The binder, an antibody Fv, covers a mixed surface of strands, loops and helices on HisH, a subunit of imidazole glycerol phosphate synthase from Pseudomonadota. All structures and outcomes here are model predictions, and none was measured.

Target sequence: MNIGVLNYGMGNIKSVLNAIDAVGYDAHVVAAAEQLAELTHLIIPGVGAFGNAMANLASAALLEAIHDHVQQGRPLMGVCLGMQLLATQGEEGGVNAGLDLIPGVVRHLEVDAPVPHVGWNALIHHQEHPIFQGVKKHVDFYFVHSYYFAAQDRRHVIAETEYGASFPVVVGRDNIVGVQFHPEKSQDNGLKILENFCEWDGRC

Starting design: VH: EVQLVQSGAEVKKPGESLKISCKASGYDFFVHFMGWVRQMPGKGLEWMGIIGPANLKTRYSPSFQGQVTISADKSISTAYLQWSSLKASDTAMYYCARQDEFNFSFAYWGQGTLVTVSS VL: DIQMTQSPSSLSASVGDRVTITCQASQDVLNDLNWYQQKPGKAPKLLIYDTDDLATGVPSRFSGSGSGTDFTLTISSLQPEDIATYYCQQEKSGPYFTFGQGTKVEIK

Structure prediction before any mutation:
Amino acid sequence: MNIGVLNYGMGNIKSVLNAIDAVGYDAHVVAAAEQLAELTHLIIPGVGAFGNAMANLASAALLEAIHDHVQQGRPLMGVCLGMQLLATQGEEGGVNAGLDLIPGVVRHLEVDAPVPHVGWNALIHHQEHPIFQGVKKHVDFYFVHSYYFAAQDRRHVIAETEYGASFPVVVGRDNIVGVQFHPEKSQDNGLKILENFCEWDGRC
Amino acid sequence: EVQLVQSGAEVKKPGESLKISCKASGYDFFVHFMGWVRQMPGKGLEWMGIIGPANLKTRYSPSFQGQVTISADKSISTAYLQWSSLKASDTAMYYCARQDEFNFSFAYWGQGTLVTVSS
Amino acid sequence: DIQMTQSPSSLSASVGDRVTITCQASQDVLNDLNWYQQKPGKAPKLLIYDTDDLATGVPSRFSGSGSGTDFTLTISSLQPEDIATYYCQQEKSGPYFTFGQGTKVEIK
């Protein structure tokens, strides 16, 4: 088993690595295309702007390696910014093409509540998924974001949350899953999400 | 220039109500958590509870649940700590402190409000 | 429910000594551990966040280390202005935070 956490200059590496270690798995930092080819599991973390992230991925020549990982049926998880990058495009910092792994557009939250969405909040589950094995339905996860993944196809929406309106916060397709919350900051339930991902073979 | 300015010292009797305040300035009140910390005379720090930035939801330490009320007035960037019926054991220094939304550290503290409750 | 236990409760040391203070969590808190200094009559001051990151303006003689359940605050060369009580605080169980009971540091 070879679990990689992608360093593409958008941070949130140390917390994710520590969380994976705490659940009994070894993960390491990867930053080059040849390192991705050896992985069984890929995690794309990060905080910050969608456009900067995509520019960094392109300048590091990582786009094809990420797509190859997915095409070989190997599990991929996007966390916070990393979830958003799974989209067709994003509107933060101008309109930028995303990884185009799950059809959708990343848009600014336009809700009857203050933005950014900061705090602990529960999920509204629409579908089962292996990452939720052994996780109770009404537990809280930690959110801090101003943009959300407007999924084109509702079949890719695994869970939503309520914050002035309902919007997707867990998306998935085949061997790809993305979470808007920070599992590494969401106590034992967040750690269980990461453990389940490490144990997932990419099949639903 | 983040500043947290607390209301002045209070001398009260058991059974009386009290509301102390913490006025925030130099930052966006809607983006950061506010916590309350008790320090009994000669004792350590005790986290009492937190109020969320946007929705003003509160969470309390189990030791303080039902004992105090944390609230805020967004229009004047002020958080409050309130007792409906004080006890002598409430004699302490009370601090407000702004908590970081990523690491939850208390980087900014009020000057403290000394509350003395005696017969 | 995460209890934080500091050791020792108090200590005396000479100027220039290396001082270590330990903090033990009742459960794994990952790297989610902060340290504070409180001088007599003053509000607490943040020293270290996320185990080993120095807060702005904190002298480099202060350092933090550890992970999981066992953490250490180190003062590499004790100075007279370091007379204070030091507290650890876990942030892993947010919103339910807890402080250690404190360690008082004095000069011999």

The strands contribute V118, W120, Y142 and V144, the loops P114, P116, D140, Y163, K185 and Q187, and the helices K14, N18, A19, A22, D188 and L191. Binder residues are marked VH or VL and numbered sequentially along each chain; unmarked residues are the target's. Each design is compared with the template, the best design so far.

## Design 1: VH F33I / VL G94A

VH F33 rests against V118, W120 and Y142, and the backbone of VL G94 hydrogen-bonds to Q187. The design ranks lower and cannot be placed reliably on the target. Isoleucine may cover this aromatic patch less well, but either mutation could be responsible.

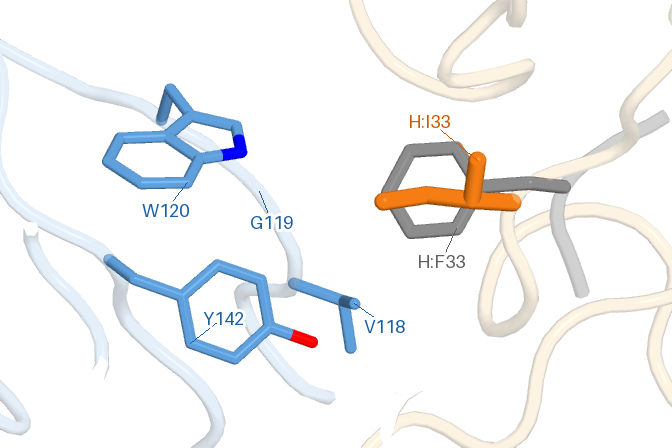
VH F33I beside V118, W120 and Y142, with the old side chain gray, the new one orange and target residues blue. In every panel, a dashed line is a polar contact in that particular model; the discussion ignores those that don't recur across predictions.

## Design 2: VH F102Q / VL P95M

VH F102 contacts V144, and VL P95 lies against W120. Predicted binding is reduced, and the modelled complex is too uncertain to read. Lost hydrophobic contact and a loop loosened without its proline are both possible causes.

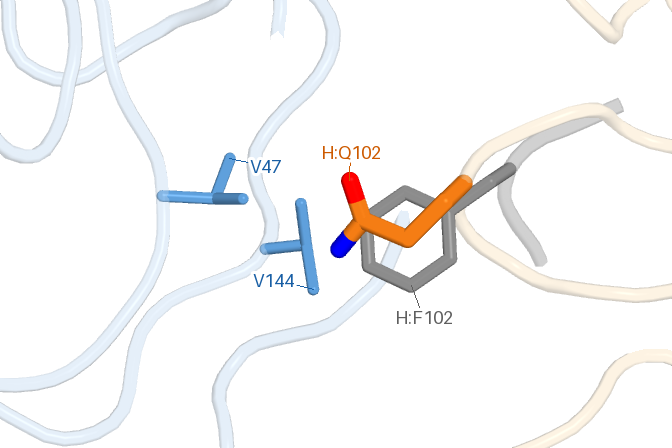
VH F102Q with V47 and V144.

## Design 3: VH A54I/F106A

VH A54 touches P114, while VH F106 has no steady target contact. The pair comes out ahead in the prediction and becomes the template. VH I54 reaches H117, V118, G119, N121 and Y163, although the salt bridges from VL D32 to K185 and VL D53 to K14 disappear. VH A106 makes no lasting contact either, so the larger side chain at VH 54 is the likelier contributor.

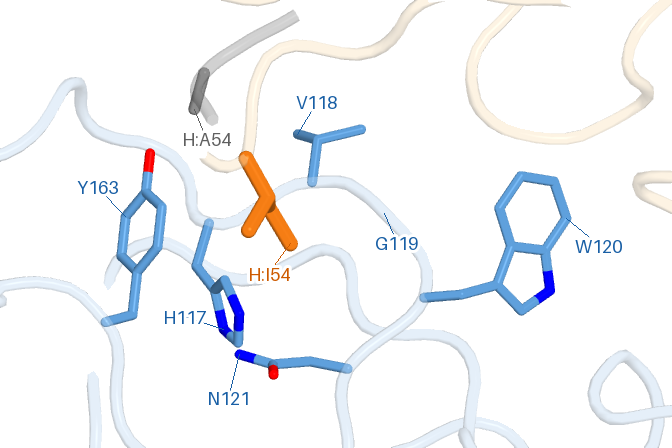
VH A54I near V118, N121 and Y163, with the old binder laid onto the new pose.

## Design 4: VH G52V

VH G52 has no stable contact with the target. Predicted affinity rises, and the mutation is kept. The valine meets V118, VH I54 gains V115 and P116, and VH N55 hydrogen-bonds to the V118 backbone. VH F30, V31 and P53 lose contacts in exchange. Valine probably fills a gap and reseats CDR-H2.

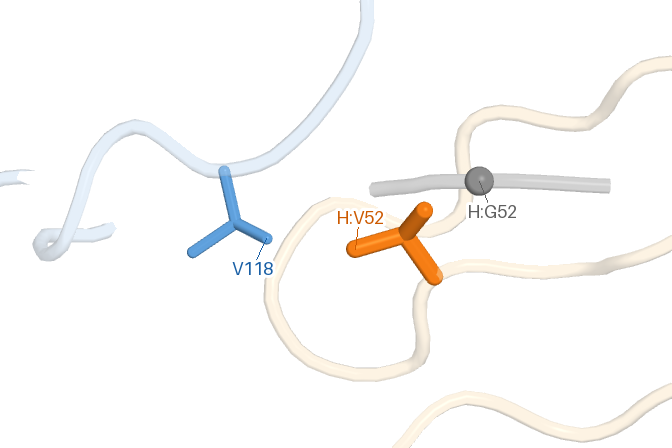
VH G52V next to V118.

## Design 5: VL K92F/Y96N

VL K92 forms a salt bridge with D188, and VL Y96 only grazes Q187. Predicted binding is essentially unchanged, so the template stays. VL F92 lies against Q187 and L191, while VL N96 makes no steady contact. The new packing may offset the lost contacts.

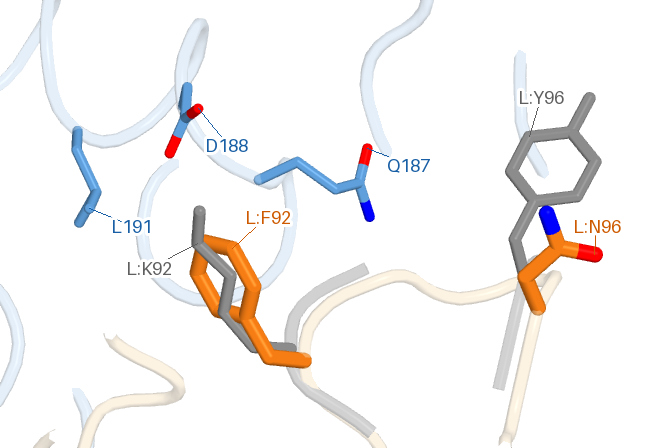
VL K92F/Y96N with Q187, D188 and L191.

## Design 6: VL L30F

VL L30 sits against A19 and L191. Predicted affinity falls sharply, and no dependable binding mode emerges. The rigid ring is probably too bulky for a helical surface that accommodates leucine.

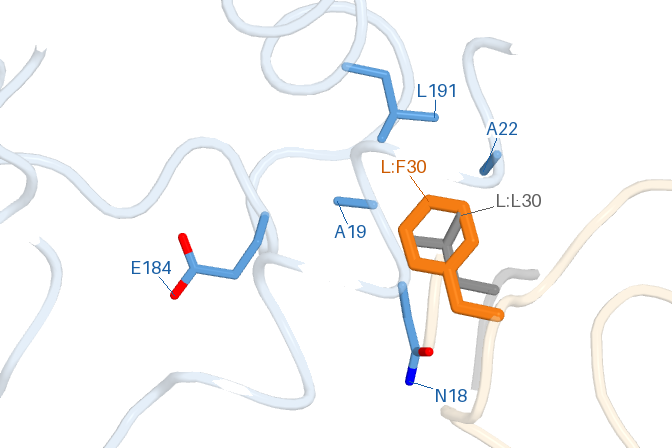
VL L30F among N18, A19, A22 and L191.

## Design 7: VL K92F/G94S

VL K92 pairs with D188, and the VL G94 backbone hydrogen-bonds to W120 and Q187. This combination is predicted to improve binding and is carried forward. VL F92 again covers Q187 and L191. VL S94 nestles against W120, hydrogen-bonds to it and retains the backbone bond to Q187. Comparison with design 5 points toward the serine, but Y96N may have masked a benefit of phenylalanine there.

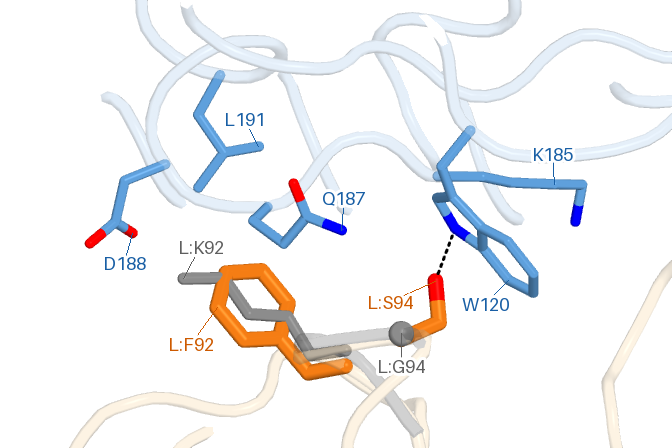
VL K92F/G94S with W120, Q187, D188 and L191.

## Design 8: VH F102L / VL N31H

The VH F102 backbone hydrogen-bonds to K185, and VL N31 both touches and hydrogen-bonds to N18. The design comes out behind in the prediction. VL H31 preserves both interactions, whereas VH L102 merely brushes V144, H182 and K185. That suggests, without proving, that the cost lies in VH.

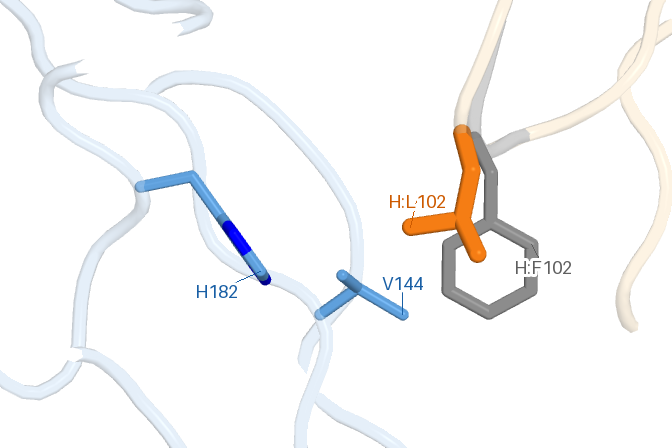
VH F102L near V144 and H182.

## Design 9: VH F102V / VL N31F

The same residues change, with their hydrogen bonds to K185 and N18 at stake. Predicted binding is again reduced. VH V102 has only a glancing contact with K185, and VL F31 touches N18 but lacks a polar side chain to bond with it. Either loss could matter.

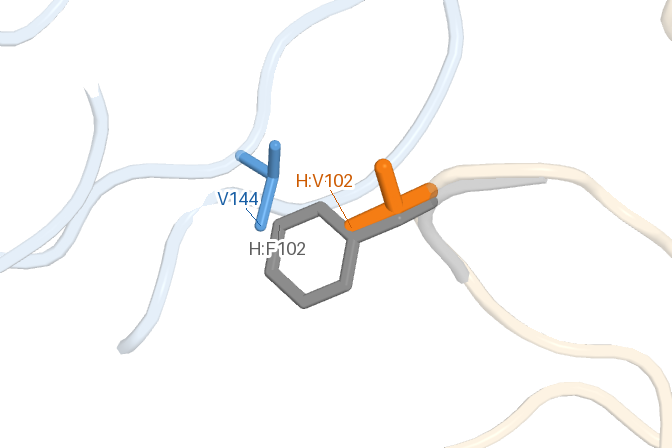
VH F102V beside V144.

## Design 10: VH N55G/F102L

VH N55 contacts P114 and Y163 and hydrogen-bonds to the V118 backbone, while VH F102 bonds to K185. The result ranks lower. VH G55 loses its hold on the target, and hydrogen bonds from VH R59 and VL S94 to W120 vanish, though VL D32 regains K185. Here VH L102 keeps its backbone bond and meets V47 and H182. Losing the asparagine is therefore a plausible cause, although leucine may also contribute.

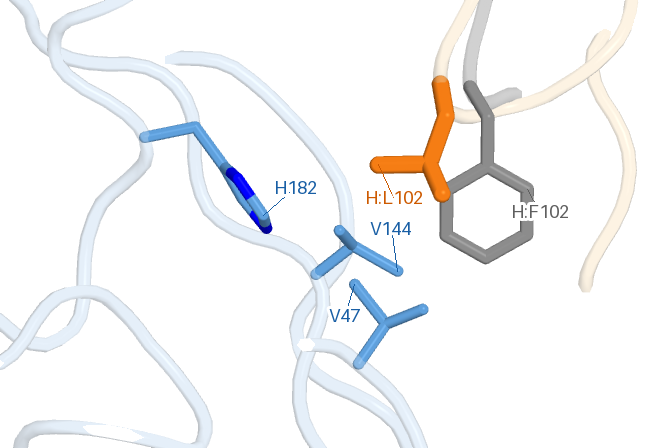
VH F102L with V47, V144 and H182.

## Design 11: VH V52M / VL D53Y

VH V52 contacts V118, and in this template VL D53 again forms a salt bridge with K14. Together the mutations are predicted to impair binding. VH M52 reaches W120 instead of V118, and VL Y53 lies along K14 with no charge to pair with it. The cost may come from the longer side chain, the lost charge or both.

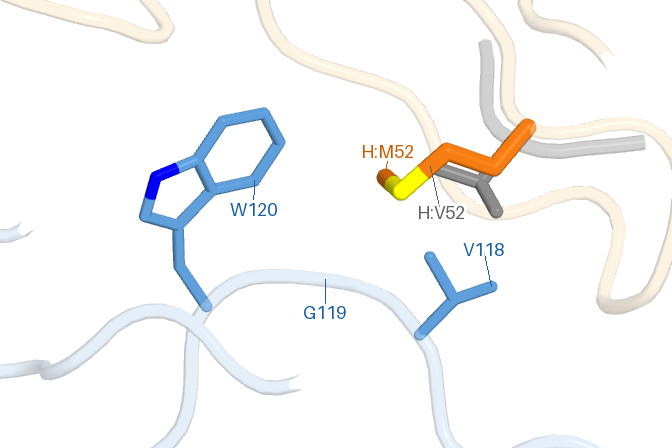
VH V52M near V118, G119 and W120.

## Design 12: VH I54A

This mutation restores the starting alanine where VH I54 contacts P114 and P116. Predicted affinity falls. Alanine keeps only P114, VH V52 loses V118, and VH N55 loses both Y163 and its bond to the V118 backbone. This single change supports the reading of design 3: isoleucine appears to help seat the whole loop.

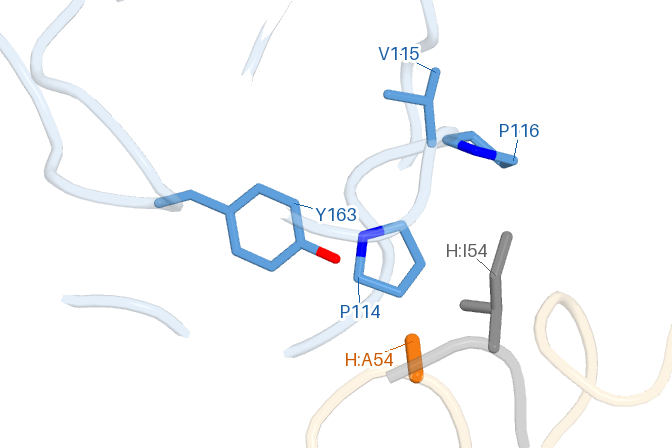
VH I54A with P114, P116 and Y163.

## Design 13: VH F104L / VL P95D

VH F104 lies against W120 and Y142, and VL P95 against W120. The design falls far behind in the prediction. VH L104 scarcely reaches W120, VL D95 makes no steady contact, and VH V52, N55 and R59 also lose interactions. Both mutations strip nonpolar cover from W120, which probably explains the large drop, though their shares are unknown.

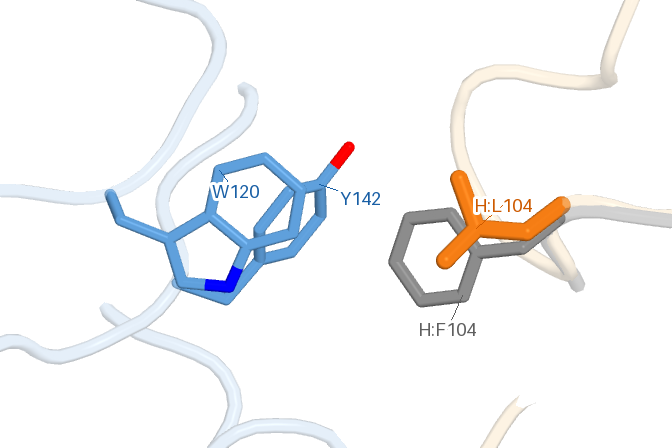
VH F104L beside W120 and Y142.

## Design 14: VH M34I/E101I

VH M34 has no steady target contact, and VH E101 hydrogen-bonds to Y142 through its backbone. Predicted binding is improved, and both mutations are kept. VH I101 retains that bond and adds contacts with V118 and V144, while VL F92 gains D188. A branched hydrocarbon likely suits these valines better than a carboxylate. VH I34 stays off the interface, but an indirect effect cannot be excluded.

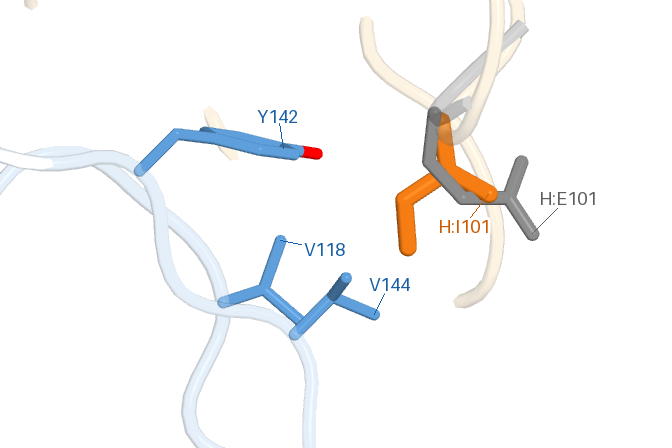
VH E101I with V118, Y142 and V144.

## What the predictions favor

Design 14 is the best overall and ranks far above the start, with a confidently predicted interface. It carries VH M34I/G52V/A54I/E101I/F106A and VL K92F/G94S.

Final sequence: VH: EVQLVQSGAEVKKPGESLKISCKASGYDFFVHFIGWVRQMPGKGLEWMGIIVPINLKTRYSPSFQGQVTISADKSISTAYLQWSSLKASDTAMYYCARQDIFNFSAAYWGQGTLVTVSS VL: DIQMTQSPSSLSASVGDRVTITCQASQDVLNDLNWYQQKPGKAPKLLIYDTDDLATGVPSRFSGSGSGTDFTLTISSLQPEDIATYYCQQEFSSPYFTFGQGTKVEIK

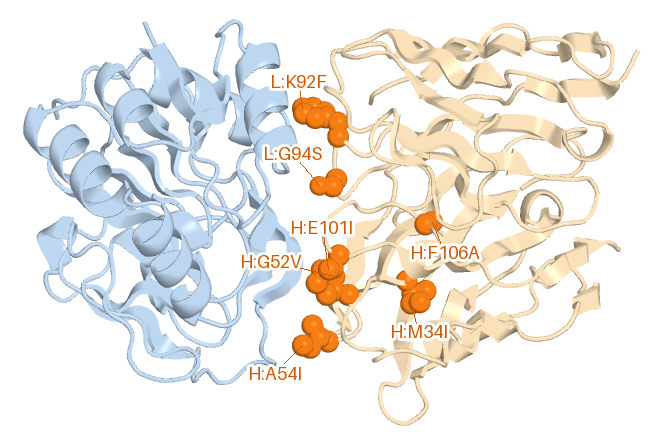
The final complex, with the target pale blue, the binder pale orange and side chains that differ from the start as orange spheres.

The predictions favor nonpolar coverage of the strands and adjoining loop. Single mutations support branched side chains at VH 52 and 54, facing V118 and P114/P116. Paired mutations suggest isoleucine at VH 101, phenylalanine at VH 33, 102 and 104, and proline at VL 95, together covering W120, Y142 and V144. VL 92 accepts phenylalanine beside L191, and VL 94 suits a small hydrogen-bonding serine beside W120.

Polar contacts frame this core: VH N55 with the V118 backbone, VH R59 with D140, VL N31 with N18 and VL D52 with K14, although the two salt bridges are not probed by mutation. The changes to avoid are an aromatic ring at VL 30, where leucine fits, a shortened side chain at VH 54, and the removal of nonpolar cover around W120.